# Designing a nanobody against a DUF4279 protein

The nanobody covers a face of β-strands and the loops beside it on its target, a DUF4279 domain-containing protein from Betaproteobacteria. All structures and outcomes here are computed, and none has been tested experimentally.

Target sequence: MSCILRVSGESLNVDSLLSEFQLEADRSWKKGEPRTLKGKLYTDSGANFVASGADLDEFNRQVNEATKYLEINAPVISEIVKFPGIQDAVLDFGVSLKEGYVTQFAYLPPKLIQLAASAGIGIEISHYACGNDDGEDS

Starting nanobody: QWQLVESGGGLVQAGGSLRLSCTASGFKVSIALSGWYRQTAGNEREWVAFIDSAGSTEYADSVKGRFTISRDNAKNTVYLQMNSLKPEDTAVYYCATEYKYHGWYISWGQGTPVTVSS

Numbering runs sequentially along each chain, with no antibody scheme, and residues are the nanobody's unless marked as the target's. Each design is made from and compared with the reference, the best so far.

1. Should we worry that tyrosine in place of Lys100 might wreck binding? Prediction: No, it should improve greatly, and this becomes the reference. Either CDR3 side chain only grazes target Tyr128, and nearby residues lose some packing, so the contacts do not explain the gain.

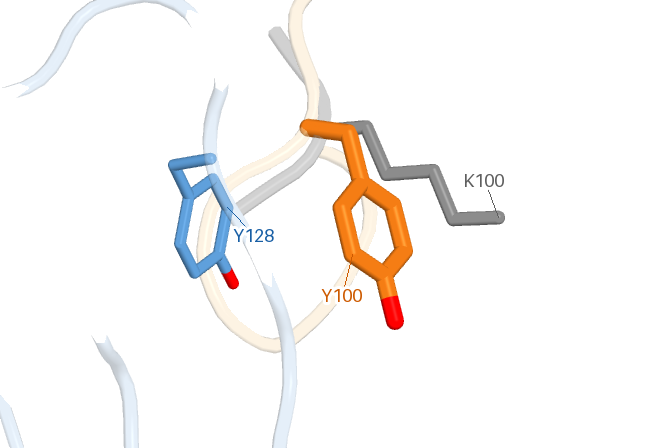
Tyrosine (new, orange) in place of Lys100 (old, gray), beside target Tyr128 (blue). The close-ups each come from a single predicted structure, whose polar contacts are dashed; the text counts only contacts that most of the models share.

2. Do leucine in place of Glu98, valine in place of His102 and threonine in place of Trp104 improve, impair or maintain binding? Prediction: They likely impair it severely. In the reference, these CDR3 residues hydrogen-bond to partners including target Leu37, Asp92 and Tyr42, respectively. The design cannot be placed reliably, leaving the cause open.

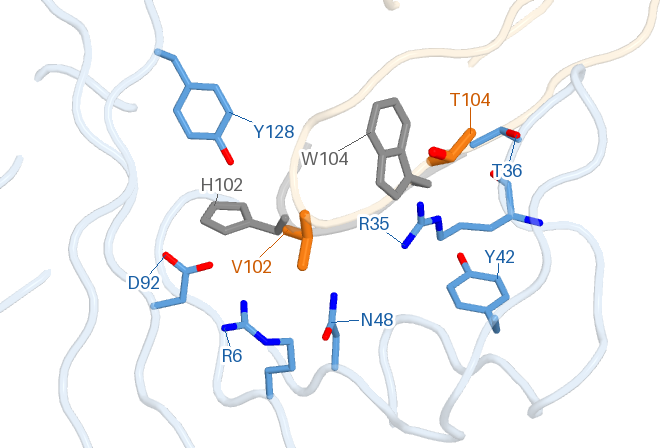
Valine in place of His102 and threonine in place of Trp104, overlaid on the reference pose near target Arg35, Tyr42 and Asp92.

3. Would skipping threonine in place of Glu58, with tyrosines in place of Trp104 and Ile106, mean missing a better binder? Prediction: No, binding declines. Thr58 gives up the salt bridge to target Lys38, and Tyr104 the backbone hydrogen bond to target Tyr42. Tyr106 loses target Thr36. Any of these could contribute.

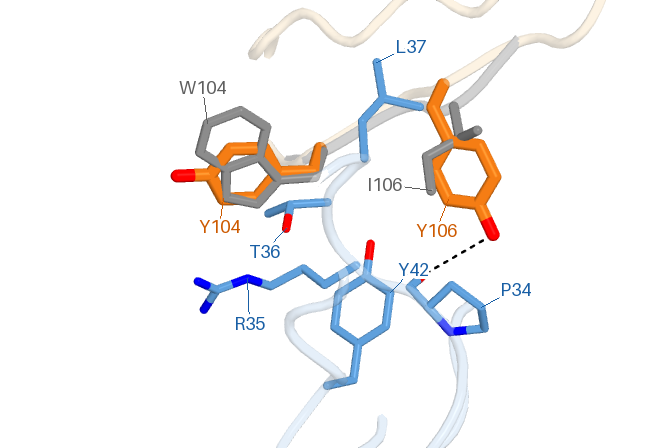
Tyrosines in place of Trp104 and Ile106, with target Pro34 to Leu37 and Tyr42.

4. How do alanine in place of Val29, phenylalanine in place of Tyr101 and arginine in place of His102 affect the favorability of binding? Prediction: It goes up, and all three carry forward. The nanobody shifts, Phe101 lets go of target Met1, and Tyr100 settles against target Tyr128. Arg102 forms a salt bridge with target Asp92, a plausible but unisolated benefit.

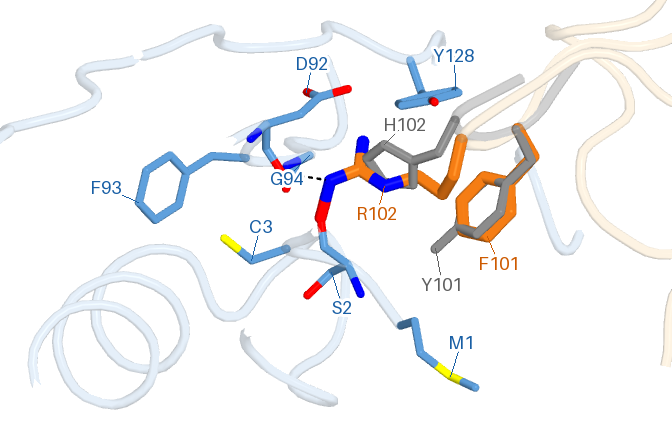
Arginine in place of His102 and phenylalanine in place of Tyr101, with target Met1, Asp92 and Tyr128.

5. Would you keep or drop isoleucine in place of Phe50? Prediction: Drop it; binding suffers badly. This CDR2 position retains target Lys38 but loses target Leu37, as does Glu98. A broad ring may help hold that target loop against neighboring nanobody residues.

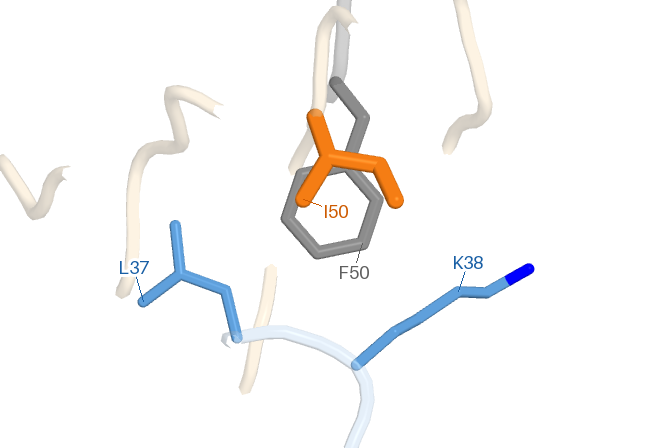
Isoleucine in place of Phe50, with target Leu37 and Lys38.

6. Are arginine in place of Phe27, tryptophan in place of Phe50 and aspartate in place of Ile106 cause for worry? Prediction: Yes, binding worsens sharply. Position 27 leaves target Leu56, and Tyr37 loses its hydrogen bond to the target's Leu37 backbone. Charges probably suit these formerly hydrophobic contacts poorly.

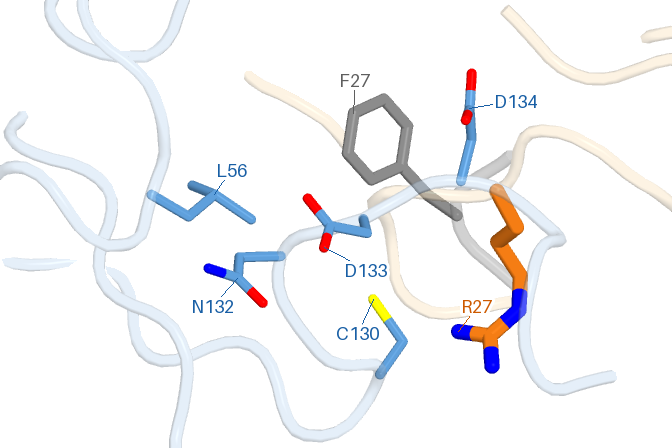
Arginine in place of Phe27, with target Leu56, Cys130 and Asp133.

7. Is binding better, worse or unchanged with leucines in place of Phe27 and Ile106 and proline in place of Gly103? Prediction: Likely worse. Pro103 gains packing against target Trp29 and Tyr42, but the nanobody moves. Positions 27 and 101 lose target Leu56, while Arg102 nears the like-charged target Arg6, perhaps offsetting its new salt bridge to target Glu124.

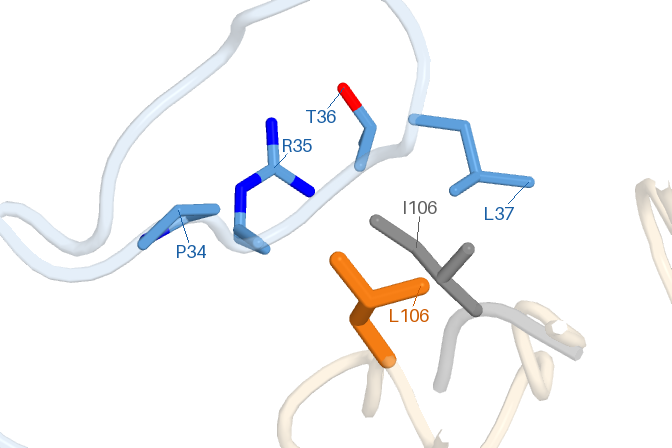
Leucine in place of Ile106, with target Pro34 to Leu37.

8. Would we miss a better binder by passing over tryptophan in place of Thr97, valine in place of Arg102 and aspartate in place of Ile106? Prediction: No, binding falls steeply. No dependable pose emerges to explain why, although valine cannot reproduce arginine's salt bridge to target Asp92.

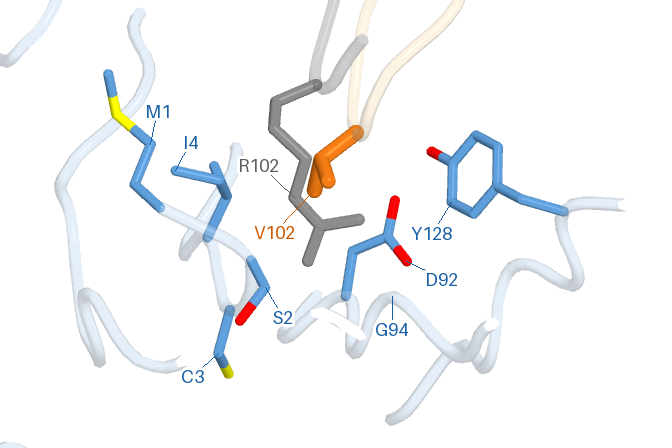
Valine in place of Arg102, with target Ser2, Ile4 and Asp92.

9. What happens to the favorability of binding with aspartate in place of Leu33, histidine in place of Arg102 and proline in place of Gly103? Prediction: It goes far down, and the pose is uncertain. Earlier references accommodate His102, so suspicion falls more on the rigid proline or on charging position 33, where leucine lies against target Leu37 and Lys38.

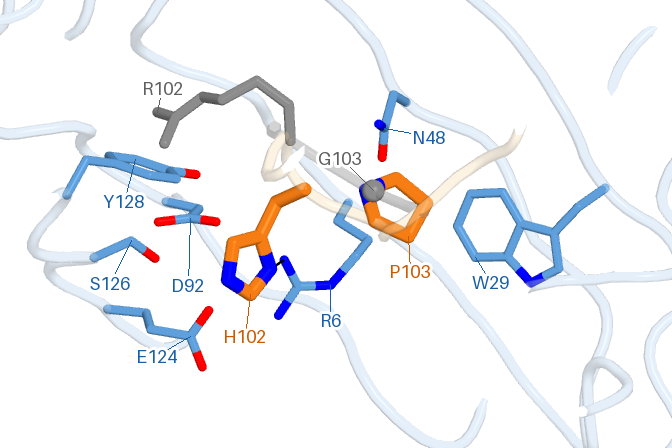
Histidine in place of Arg102 and proline in place of Gly103, with target Arg6, Trp29 and Asp92.

10. Would you keep aspartate in place of Gly26, serine in place of Leu33 and tyrosine in place of Arg102? Prediction: Drop them; binding suffers greatly. Tyr102 packs more widely than arginine but makes no polar bond to target Asp92, and little Ser33 hardly reaches target Leu37. Either loss may outweigh the added packing.

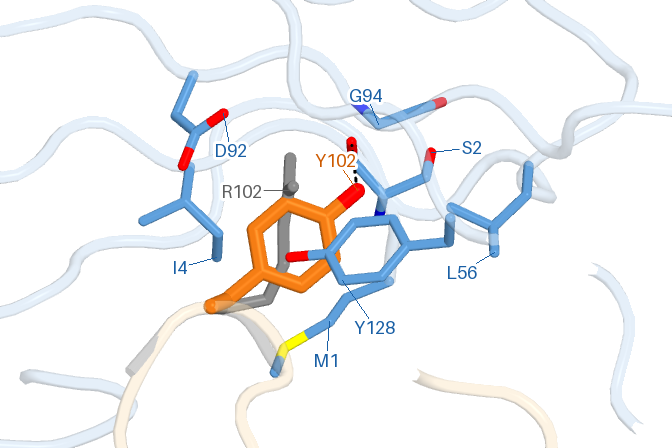
Tyrosine in place of Arg102, with target Leu56, Asp92 and Gly94.

11. Should we fear for binding with methionine in place of Tyr100, phenylalanine in place of Gly103 and glutamate in place of Trp104? Prediction: Yes, it should be much weaker. The nanobody shifts, packing loosens at target Tyr128 and Arg35, and backbone hydrogen bonds to target Arg27, Tyr42 and Asn48 vanish, suggesting a poorly seated CDR3.

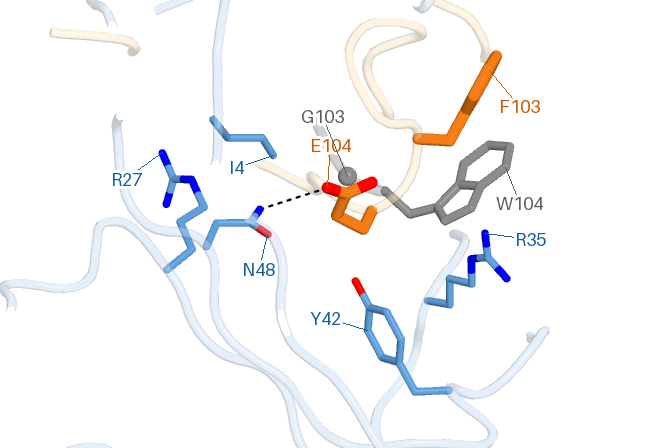
Glutamate in place of Trp104 and phenylalanine in place of Gly103, with target Arg27, Arg35 and Tyr42.

12. Does tryptophan in place of Phe50, alone, improve, impair or maintain binding? Prediction: It likely maintains it, and the reference stays. Like isoleucine, tryptophan keeps target Lys38 and loses target Leu37, so that loss alone cannot explain design 5. Here Glu98 keeps its contacts, consistent with an aromatic ring supporting its neighbors.

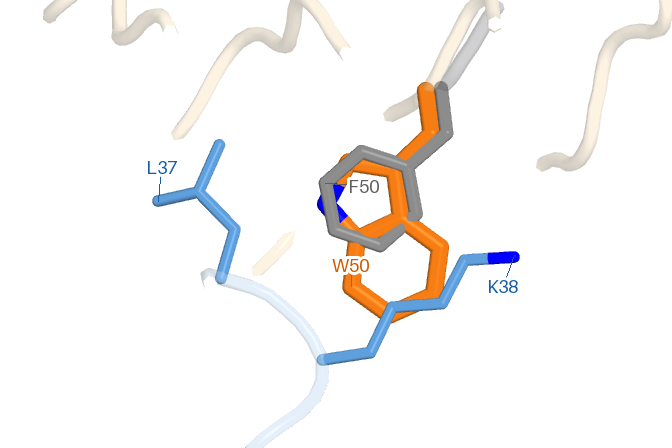
Tryptophan in place of Phe50, with target Leu37 and Lys38.

13. Would discarding lysine in place of Gly26, tryptophan in place of Glu58 and asparagine in place of Arg102 cost us a better binder? Prediction: No, binding declines. Lys26 reaches target Asp133, but this apparently cannot repay the lost salt bridges to target Lys38 and Asp92.

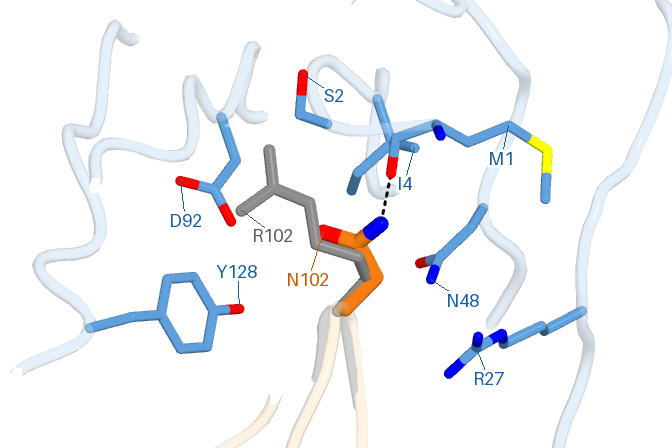
Asparagine in place of Arg102, with target Met1, Ile4 and Asp92.

14. How does the favorability of binding respond to arginine in place of Lys28, tryptophan in place of Phe50 and histidine in place of Arg102? Prediction: It rises, making this the reference. Where lysine only brushes the target, Arg28 pairs with target Asp55 and rests on target Leu56. His102 hydrogen-bonds to target Asp92, and in the shifted pose Tyr99 and Tyr105 bond to target Arg27 and Asn48. These new contacts may explain the gain, but no single mutation can be credited.

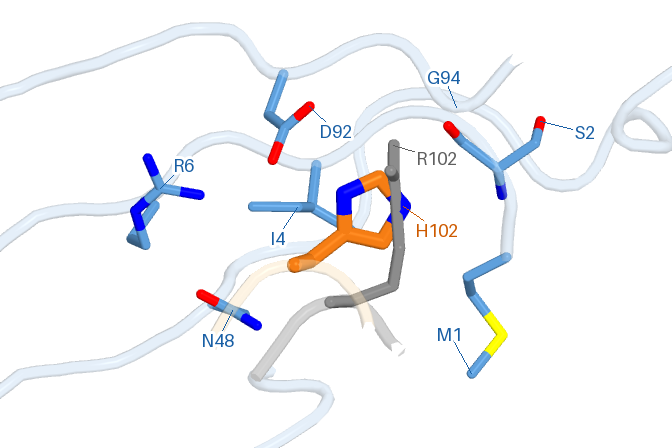
Histidine in place of Arg102, with target Ser2, Asn48 and Asp92.

15. Keep or drop aspartate in place of Arg28, glutamine in place of Glu58 and aspartate in place of Gly103? Prediction: Drop them; binding suffers heavily. Asp103 gains salt bridges to target Arg27 and Arg35, but those to target Asp55 and Lys38 disappear. The pose also moves, breaking backbone hydrogen bonds to target Asn48 and Tyr42, which probably adds to the cost.

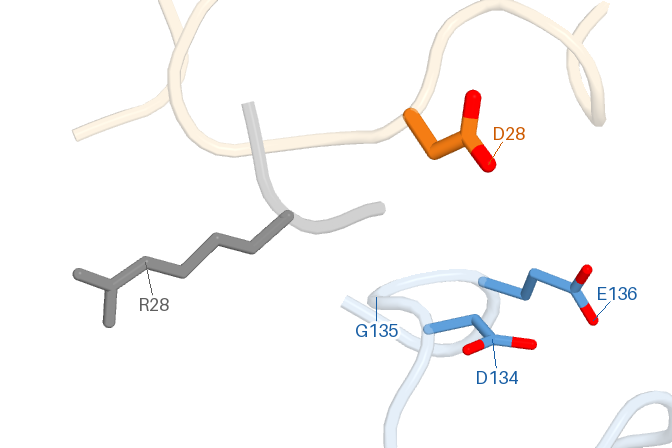
Aspartate in place of Arg28, with the reference overlaid on the new pose near target Asp134, Gly135 and Glu136.

16. Should phenylalanine in place of Trp50, with tyrosines in place of Trp104 and Ile106, worry us? Prediction: Yes, binding worsens greatly. Phe50 regains target Leu37 and Tyr104 keeps tryptophan's contacts, while Tyr106 loses target Pro34 and Tyr99 its bond to target Arg27. Such modest changes hardly explain so large a decline.

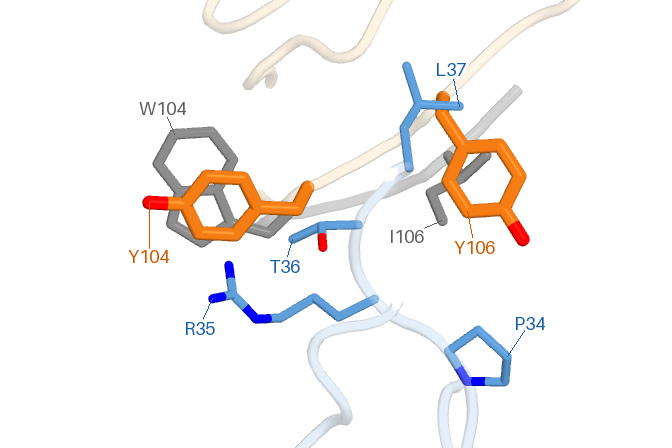
Tyrosines in place of Trp104 and Ile106, with target Pro34 to Leu37.

17. Does tyrosine in place of Ile106, by itself, improve, impair or maintain binding? Prediction: It likely impairs it severely. Tyrosine touches the same stretch, target Pro34 to Leu37, but framework Trp108 loses target Leu37. The bulkier ring may fit this loop poorly, which could also contribute in designs 3 and 16.

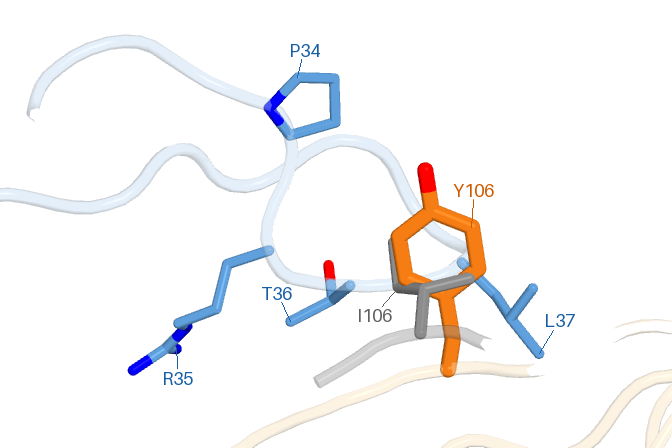
Tyrosine in place of Ile106, with target Pro34 to Leu37.

Design 14 is the best overall, predicted to bind far better than the start. It carries Arg28, Ala29, Trp50, Tyr100 and Phe101, with the original His102 restored.

Final nanobody: QWQLVESGGGLVQAGGSLRLSCTASGFRASIALSGWYRQTAGNEREWVAWIDSAGSTEYADSVKGRFTISRDNAKNTVYLQMNSLKPEDTAVYYCATEYYFHGWYISWGQGTPVTVSS

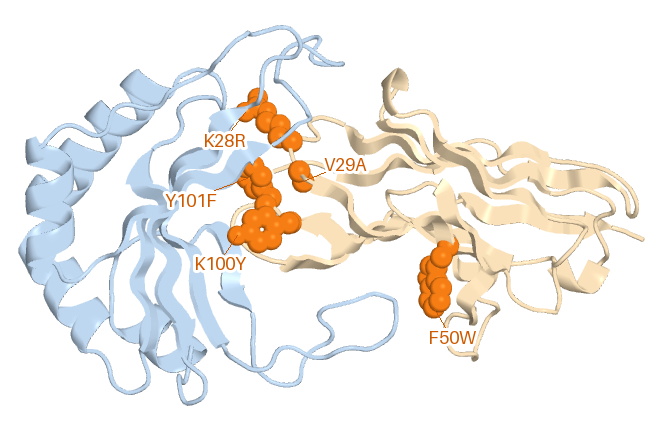
The final complex, with the target pale blue, the nanobody pale orange and side chains that differ from the start as orange spheres.

The predictions favor a nanobody that grips both the target's Pro34 to Lys38 loop and its strands. At the loop, they favor hydrophobic Leu33, Ile106 and Trp108 around target Leu37, with Tyr37 and Glu98 bonding to its backbone. Target Lys38 is met by Glu58 and by phenylalanine or tryptophan at 50.

On the strands, they favor histidine or arginine at 102, bonding to target Asp92, and aromatic residues at 100 and 101 beside target Tyr128. Tyr100 is the only gain traced to a single mutation, while Arg28 opposite target Asp55 is supported only in combination.

The clearest things to avoid are isoleucine at 50 and tyrosine at 106. Every design that replaces Leu33, Glu58, Gly103 or Trp104 is also predicted to bind worse, though always alongside other mutations.